# A helical minibinder against cellular retinoic acid-binding protein 1

The starting design is a 68-residue minibinder that rests its first and third helices against cellular retinoic acid-binding protein 1, a cytoplasmic carrier of retinoic acid.

Starting design: SEEERFRYELATLMSIVRILQAKNATQEVLNFLYRTKRRIAEKLPDREDLHEFADLLIKITKAMIARQ

Target: MVEQFVGTWKLTASDNFDEYMKAIGVGFATRQMGNMAKPNLVFSVTDGVISMKAQSTFKTTEISFKLNEEFDETTADDRKTKTTFTFENGKLVQKQTWDGKTTILEREIQDGKLVAKCTMDDIVAVRTYEKEA

The two are predicted to dock like this:
């Protein structure tokens, strides 16, 4: 199930990400970096622990987690969130809460591509990744 | 005008982002960033967004140079 995400994925498309970053409170400077970044996503799974690494020229972040277990996350934009990952209907669902706010990031495979849908209130961004050849 | 100066300095900082994406972080880039930061502080003292952007790029450039 989550094994379908295992591997290295290259960002190939991004839609509405600046508006999403504004909605979650990312400042001007960091948004400029975020808009220019083309990160790779690297997933691995070992003994039920999922590792997700985001690699770009500017920054590399990595988190390790088990499904359905809340943990403290420091995001790339320096939010301190309570984060839970669940797996539902073929989607890897990440819920982040901080300062009374909630954002949902859903990742799924569509036609062999990894599609990440980022939602904050009524703002939706979609980022599409393709498997590294 | 102040708007034209803002656009000029933003474009300057964005050109540095492109240089860093090409992994060409050098002392010359760092020196240029310090001069740009000084000019922004003098000519656009109220634009904290540009001050923060210059500081962020300085931090990133230093880190990239250190990894070489």
């Amino acid at each position: 199930m989550v094994e379908q995400f295992v591997g290295t994925w290259k960002l190939t498309a991004s839609d509405n990400f600046d508006e999403y970053m504004k909605a979650i409170g990312v400042g001007f400077a960091t948004r400029q970096m975020g808009n220019m970044a083309k990160p790779n996503l690297v997933f691995s799974v070992t003994d039920g622990v999922i590792s997700m690494k985001a690699q770009s020229t500017f920054k590399t972040t990595e988190i390790s987690f088990k499904l359905n277990e809340e943990f403290d996350e420091t995001t790339a934009d320096d939010r301190k969130t309570k984060t839970t990952f669940t797996f539902e209907n073929g989607k890897l669902v990440q819920k982040q809460t901080w300062d009374g706010k909630t954002t949902i990031l859903e990742r799924e495979i569509q036609d062999g591509k990894l599609v990440a849908k980022c939602t904050m209130d009524d703002i939706v961004a979609v980022r599409t990744y393709e498997k590294e050849a | 005008s102040e708007e034209e100066r803002f656009r000029y300095e933003l474009a300057t900082l964005m050109s540095i982002v492109r240089i860093l994406q090409a992994k060409n972080a050098t002392q010359e880039v760092l020196n240029f960033l310090y001069r740009t930061k000084r000019r922004i502080a003098e000519k656009l003292p109220d634009r904290e967004d540009l001050h923060e952007f210059a500081d962020l790029l300085i931090k990133i450039t230093k880190a990239m140079i250190a990894r070489q």

Nothing here has been measured; every structure and outcome is a computed prediction.

On binder helix 1, Leu10 lies against target Phe28 and Met14 against target Met36. Binder Val17 and Gln21 each meet target Met36 and the loop residue Phe58, and Gln21 also hydrogen-bonds to the Met36 backbone. On binder helix 3, Asp49 contacts target Phe28, Phe53 covers target Ala29 and Gln32, Leu56 meets target Ala29, and Leu57 rests on target Met33.

Each round tests a mutation on the working design, the best variant up to that point.

## Round 1: M14Y

Predicted binding with M14Y worsens sharply. Met14, on binder helix 1, lies against target Met36, whereas the tyrosine variant cannot be placed reliably on the target. A rigid aromatic ring may fit poorly where a flexible chain can bend along the target helix. The working design keeps Met14.

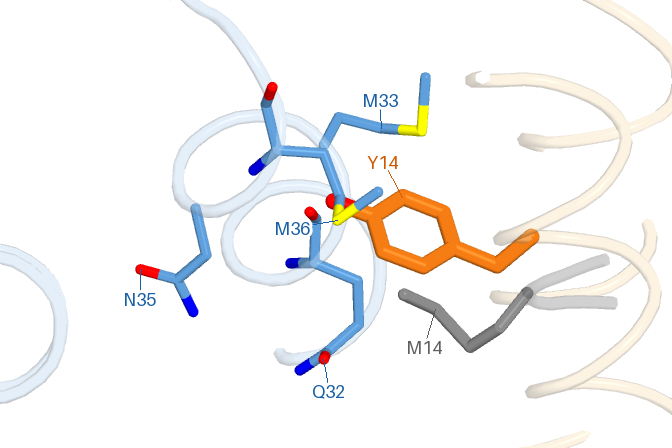
M14Y laid onto the earlier design's pose, with the old side chain in gray, the new one in orange, and target Gln32, Met33, Asn35 and Met36 in blue. Throughout, dashed lines are the polar contacts of just the one model drawn; the text counts only contacts that most of the models share.

## Round 2: R67Y

As far as binding the target goes, R67Y is predicted to be detrimental. Arg67, near the end of binder helix 3, only grazes target Thr57, and with tyrosine there the binding geometry becomes uncertain. So faint an initial contact does little to explain the loss. Arg67 stays.

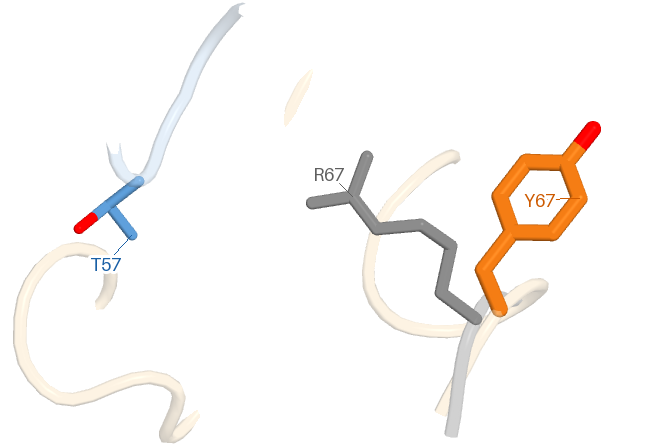
Close-up of R67Y with target Thr57.

## Round 3: K23G

Predicted affinity for the K23G variant goes up. Position 23, in the binder loop after helix 1, only brushes target Thr57 as either lysine or glycine, so the contact changes lie elsewhere. The backbone of binder Gln21 gains a hydrogen bond to target Thr57, and binder Arg67 gains one to the Thr57 backbone. Meanwhile, binder Val17 leaves target Phe58, and Gln21 loses both its packing and its hydrogen bond with target Met36.

Glycine allows backbone angles that other residues resist, which may let the binder settle against the target loop. K23G is carried forward.

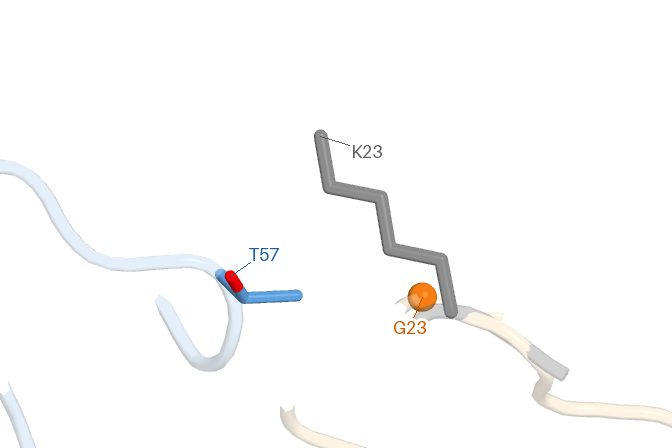
Close-up of K23G with target Thr57.

## Round 4: Q21M

The predicted binding verdict for Q21M is that it worsens. Gln21, on binder helix 1, touches target Phe58 and hydrogen-bonds through its backbone to target Thr57. Methionine keeps the Phe58 contact and adds target Met36, but the hydrogen bond disappears. Since that bond comes from the main chain, its loss suggests a small shift in how the helix sits. Gln21 is retained.

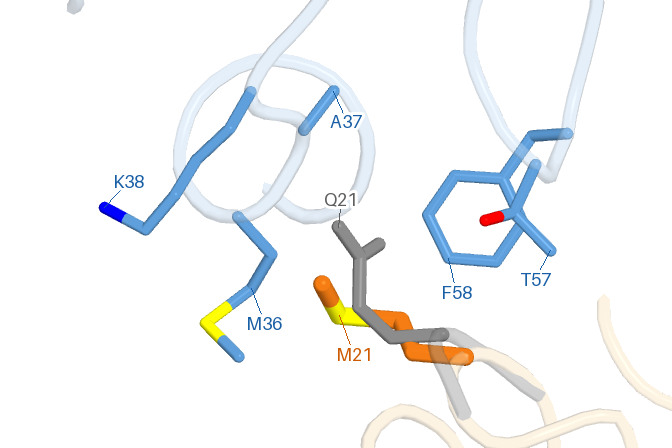
Q21M shown with target Met36, Ala37, Lys38, Thr57 and Phe58.

## Round 5: Q21I

Relative to the working design, Q21I is predicted to disfavor complex formation. Isoleucine preserves glutamine's contact with target Phe58 and its backbone hydrogen bond to target Thr57, and also reaches target Met36. These contacts do not account for the decline, though they show that an added hydrophobic contact need not help. The mutation is dropped.

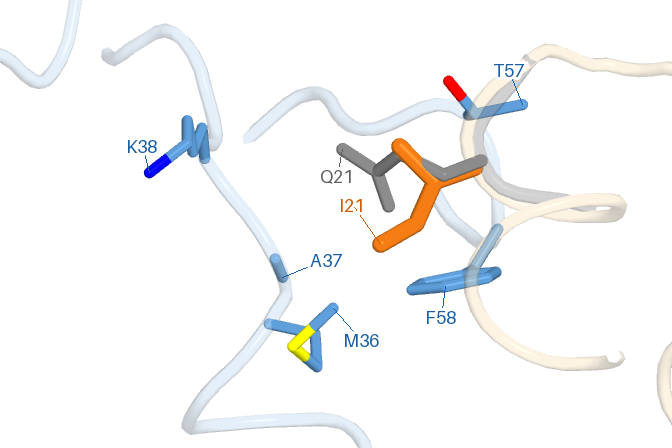
Q21I shown with target Met36, Ala37, Lys38, Thr57 and Phe58.

## Round 6: M64V

The M64V variant, in short, is expected to bind the target much worse. Met64, on binder helix 3, lightly touches target Thr57 and Phe58. Valine makes no lasting target contact, although binder Gln21 regains its hydrogen bond to the target Met36 backbone.

The penalty is large for such light contacts. Valine is shorter and branches close to the backbone, which suits helices less well, so it may also disturb the binder's own structure. Met64 stays.

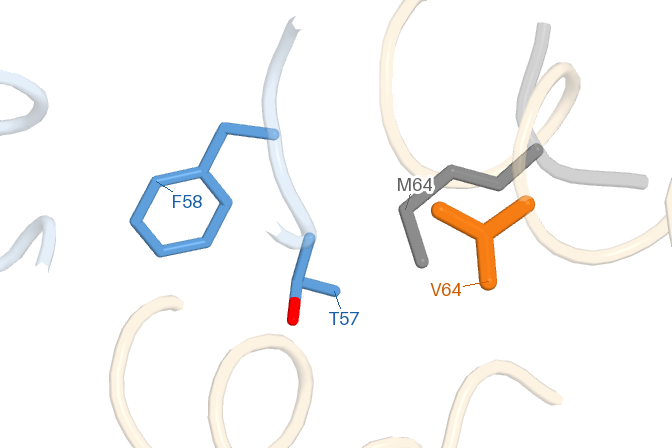
Close-up of M64V with target Thr57 and Phe58.

## Round 7: L56V

Modelled binding with L56V worsens. In the working design, Leu56 on binder helix 3 spans target Ala29 and Met33, one helical turn apart. Valine retains only Ala29. It is still hydrophobic, but probably too short to cover this nonpolar surface as well as leucine does. Leu56 is kept.

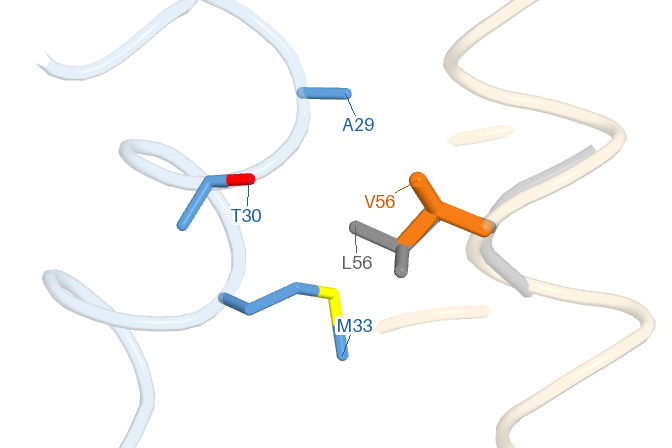
L56V shown with target Ala29, Thr30 and Met33.

## Round 8: F53W

For binding the target, F53W is computed to be highly detrimental. Phe53, on binder helix 3, lies across target Phe28, Ala29 and Gln32, while the tryptophan variant has no dependable bound arrangement. The small Ala29 side chain lets a partner helix approach closely, and there may be no room for a double ring. Phe53 remains.

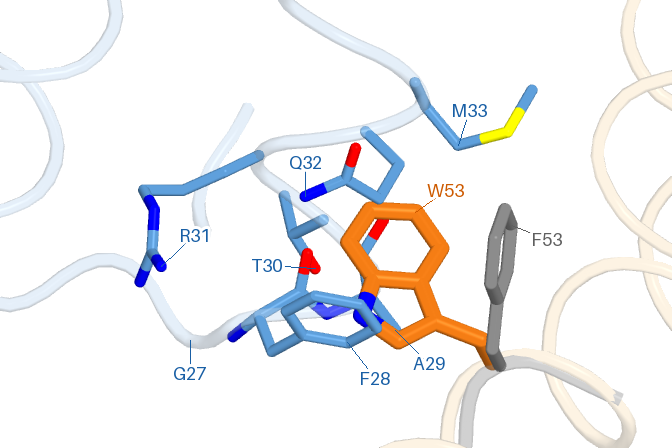
F53W laid onto the earlier design's pose, with target Gly27, Phe28, Ala29, Thr30, Arg31, Gln32 and Met33.

## Round 9: Q21N

Predicted affinity for the Q21N variant goes down steeply. Binder Gln21 engages target Thr57 and Phe58, but with asparagine the position of the binder on the target is unresolved. Asparagine carries the same amide on a chain one carbon shorter, so the amide alone appears insufficient. Reduced reach or a weaker preference for helices could be responsible. The working design is unchanged.

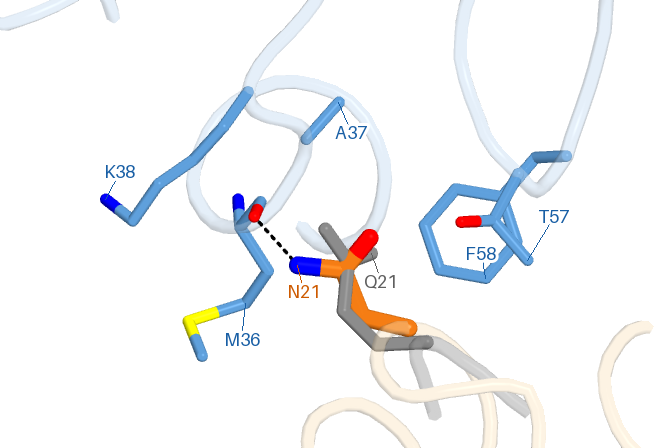
Q21N shown with target Met36, Ala37, Lys38, Thr57 and Phe58.

## Round 10: L56S

The computed verdict on L56S is greatly worsened binding. Where binder Leu56 rests firmly on target Ala29 and Met33, serine only skims them. Binder Val17 also loses its contact with target Met33, and a new one between binder Arg18 and target Met36 does not compensate. A small polar side chain likely leaves this hydrophobic patch poorly covered. Leu56 stays.

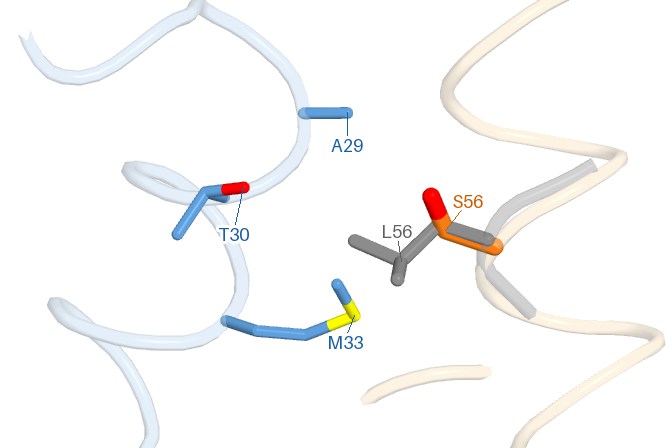
L56S shown with target Ala29, Thr30 and Met33.

## Round 11: M14R

Relative to the working design, M14R is predicted to favor complex formation. At this stage, Met14 on binder helix 1 lies against target Gln32 and Met36. Arginine keeps the Met36 contact and forms a hydrogen bond to Gln32. Further along the helix, binder Arg18 now meets target Met36, and binder Gln21 recovers its hydrogen bond to the Met36 backbone.

Arginine plausibly suits this mixed surface because its flexible carbon chain can lie along methionine while its charged tip donates a hydrogen bond to glutamine. M14R joins K23G in the working design.

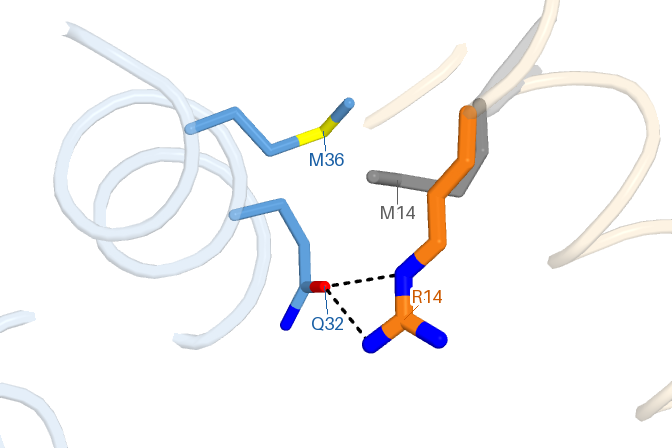
Close-up of M14R with target Gln32 and Met36.

## Round 12: L57W

Put plainly, the L57W variant is predicted to bind the target far worse. Leu57, on binder helix 3, sits against target Met33, and no trustworthy complex emerges once tryptophan replaces it. Both side chains are hydrophobic, so the likelier problem is excess bulk in the middle of the interface. Leu57 is retained.

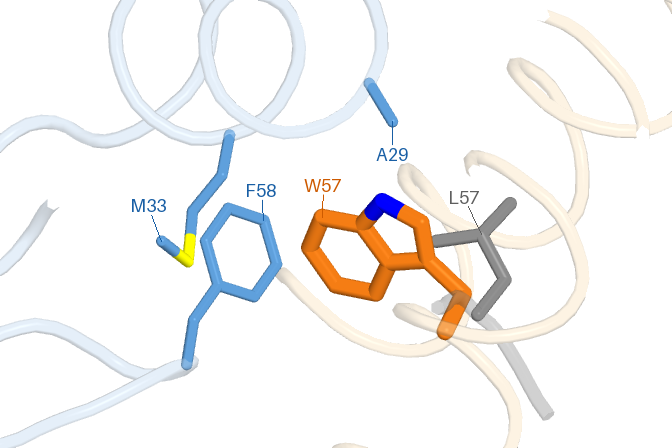
L57W shown with target Ala29, Met33 and Phe58.

## Round 13: V29E

Expected binding with V29E worsens severely. Binder Val29 belongs to helix 2 and has no persistent contact with the target, yet the glutamate variant lacks a well-defined binding mode. Interface contacts cannot explain this. If the valine helps hold the binder's helices together, a charge there could disrupt the fold that presents the binding face. Val29 stays.

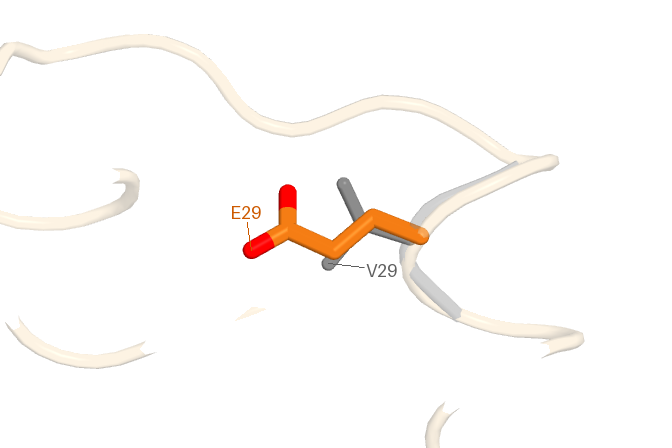
V29E laid onto the earlier design's pose, with no target residue near enough to be drawn.

## Round 14: F53V

As far as predicted binding goes, F53V is strongly detrimental. Binder Phe53 now covers target Ala29 and Gln32, whereas valine touches target Phe28 and Ala29 and gives up Gln32. Together with the tryptophan result, this suggests a narrow tolerance for size and shape, with a single flat ring filling the space without crowding it. Phe53 is kept.

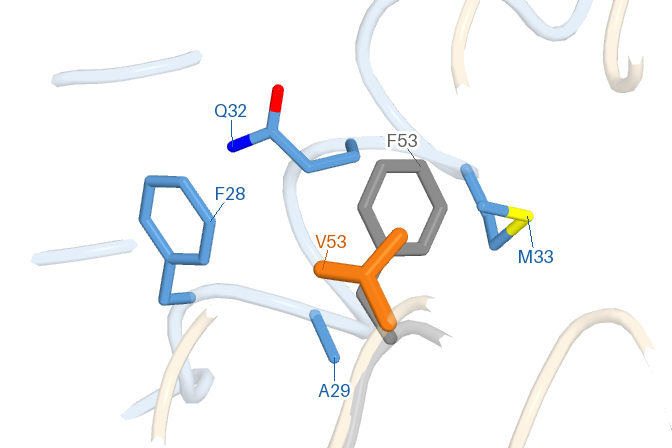
F53V shown with target Phe28, Ala29, Gln32 and Met33.

## Round 15: L56N

Predicted affinity for the L56N variant falls a long way. Binder Leu56 rests on target Ala29, while asparagine makes only glancing contact with target Ala29 and Thr30. Binder Phe6 and Glu52 pick up target Phe28 and Ala29, respectively. However, binder Val17 leaves target Met33, and binder Gln21 and Arg67 both lose their hydrogen bonds to target Thr57.

The pattern suggests that the binder tilts away from the target loop. As with serine, a polar group seems a poor match for this patch, and Leu56 remains.

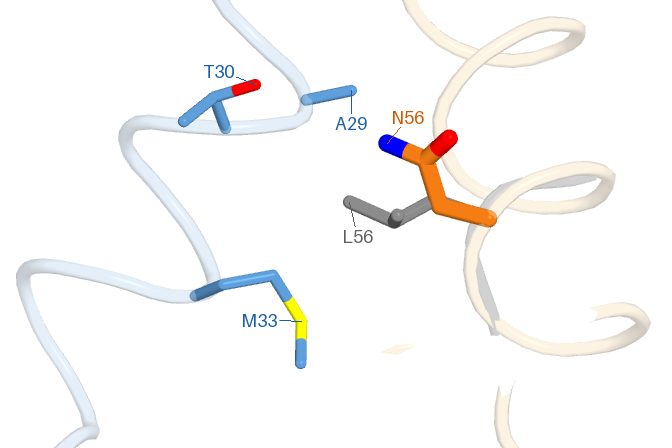
L56N shown with target Ala29, Thr30 and Met33.

## Round 16: Q21F

The modelled verdict on Q21F is roughly steady binding. Like binder Gln21, phenylalanine touches target Phe58 and hydrogen-bonds through its backbone to target Thr57. Its ring adds contacts with target Met33, Met36 and Ala37 but cannot make glutamine's hydrogen bond to the Met36 backbone. Binder Arg67 also loses its bond to the target Thr57 backbone. Broader packing may approximately offset the lost polar interactions. With no clear gain, the working design keeps Gln21.

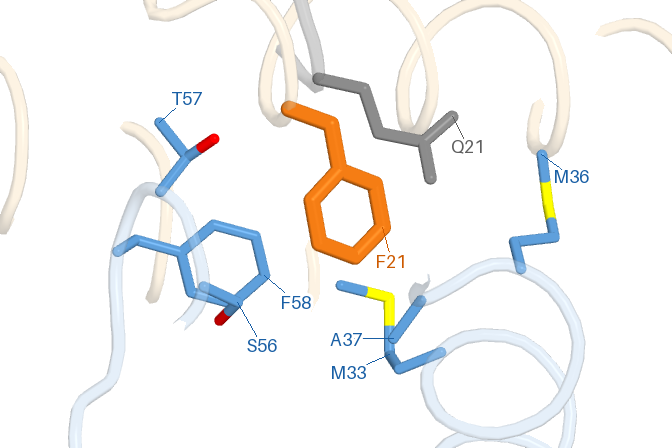
Q21F shown with target Met33, Met36, Ala37, Ser56, Thr57 and Phe58.

## The final design

The best design overall is M14R/K23G. It ranks far above the start in predicted binding, and its interface is modelled with confidence.

Final sequence: SEEERFRYELATLRSIVRILQAGNATQEVLNFLYRTKRRIAEKLPDREDLHEFADLLIKITKAMIARQ

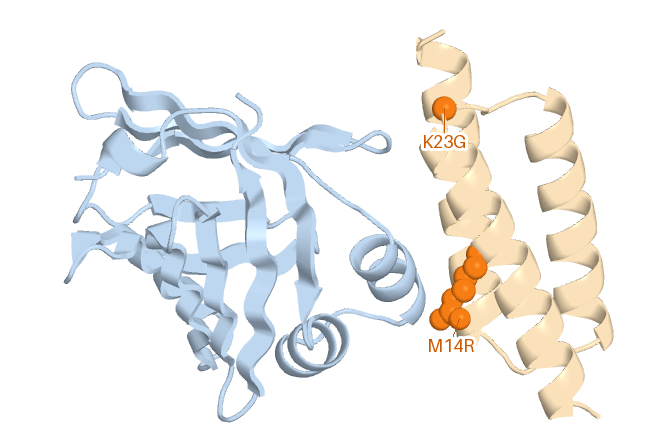
The whole final complex, with the target in pale blue, the binder in pale orange, and the side chains that differ from the start as orange spheres.

## What this target wants from a binder

The predictions favor closely fitted hydrophobic side chains over the target helix that carries Phe28, Ala29, Met33 and Met36. Binder Leu10 and Val17 supply these from helix 1, and Phe53, Leu56, Leu57 and Ile60 from helix 3, with further contacts from binder Arg18 and Asp49. Among the residues tried, phenylalanine is preferred at position 53 and leucine at 56 and 57.

Around that patch, they favor long polar side chains: binder Arg14 hydrogen-bonds to target Gln32, Gln21 to the target Met36 backbone, and Arg67 to the target Thr57 backbone. Phenylalanine is a comparable alternative at binder position 21. Near the target's Thr57 and Phe58 loop, the binder fares better with glycine at 23 and methionine at 64.

The binder substitutions predicted to weaken binding, and so best avoided, are tryptophan at 53 or 57, tyrosine at 14 or 67, valine at 53, 56 or 64, small polar residues at 56, and methionine, isoleucine or asparagine at 21. Glutamate at binder position 29 is also strongly disfavored, even though that position lies outside the interface.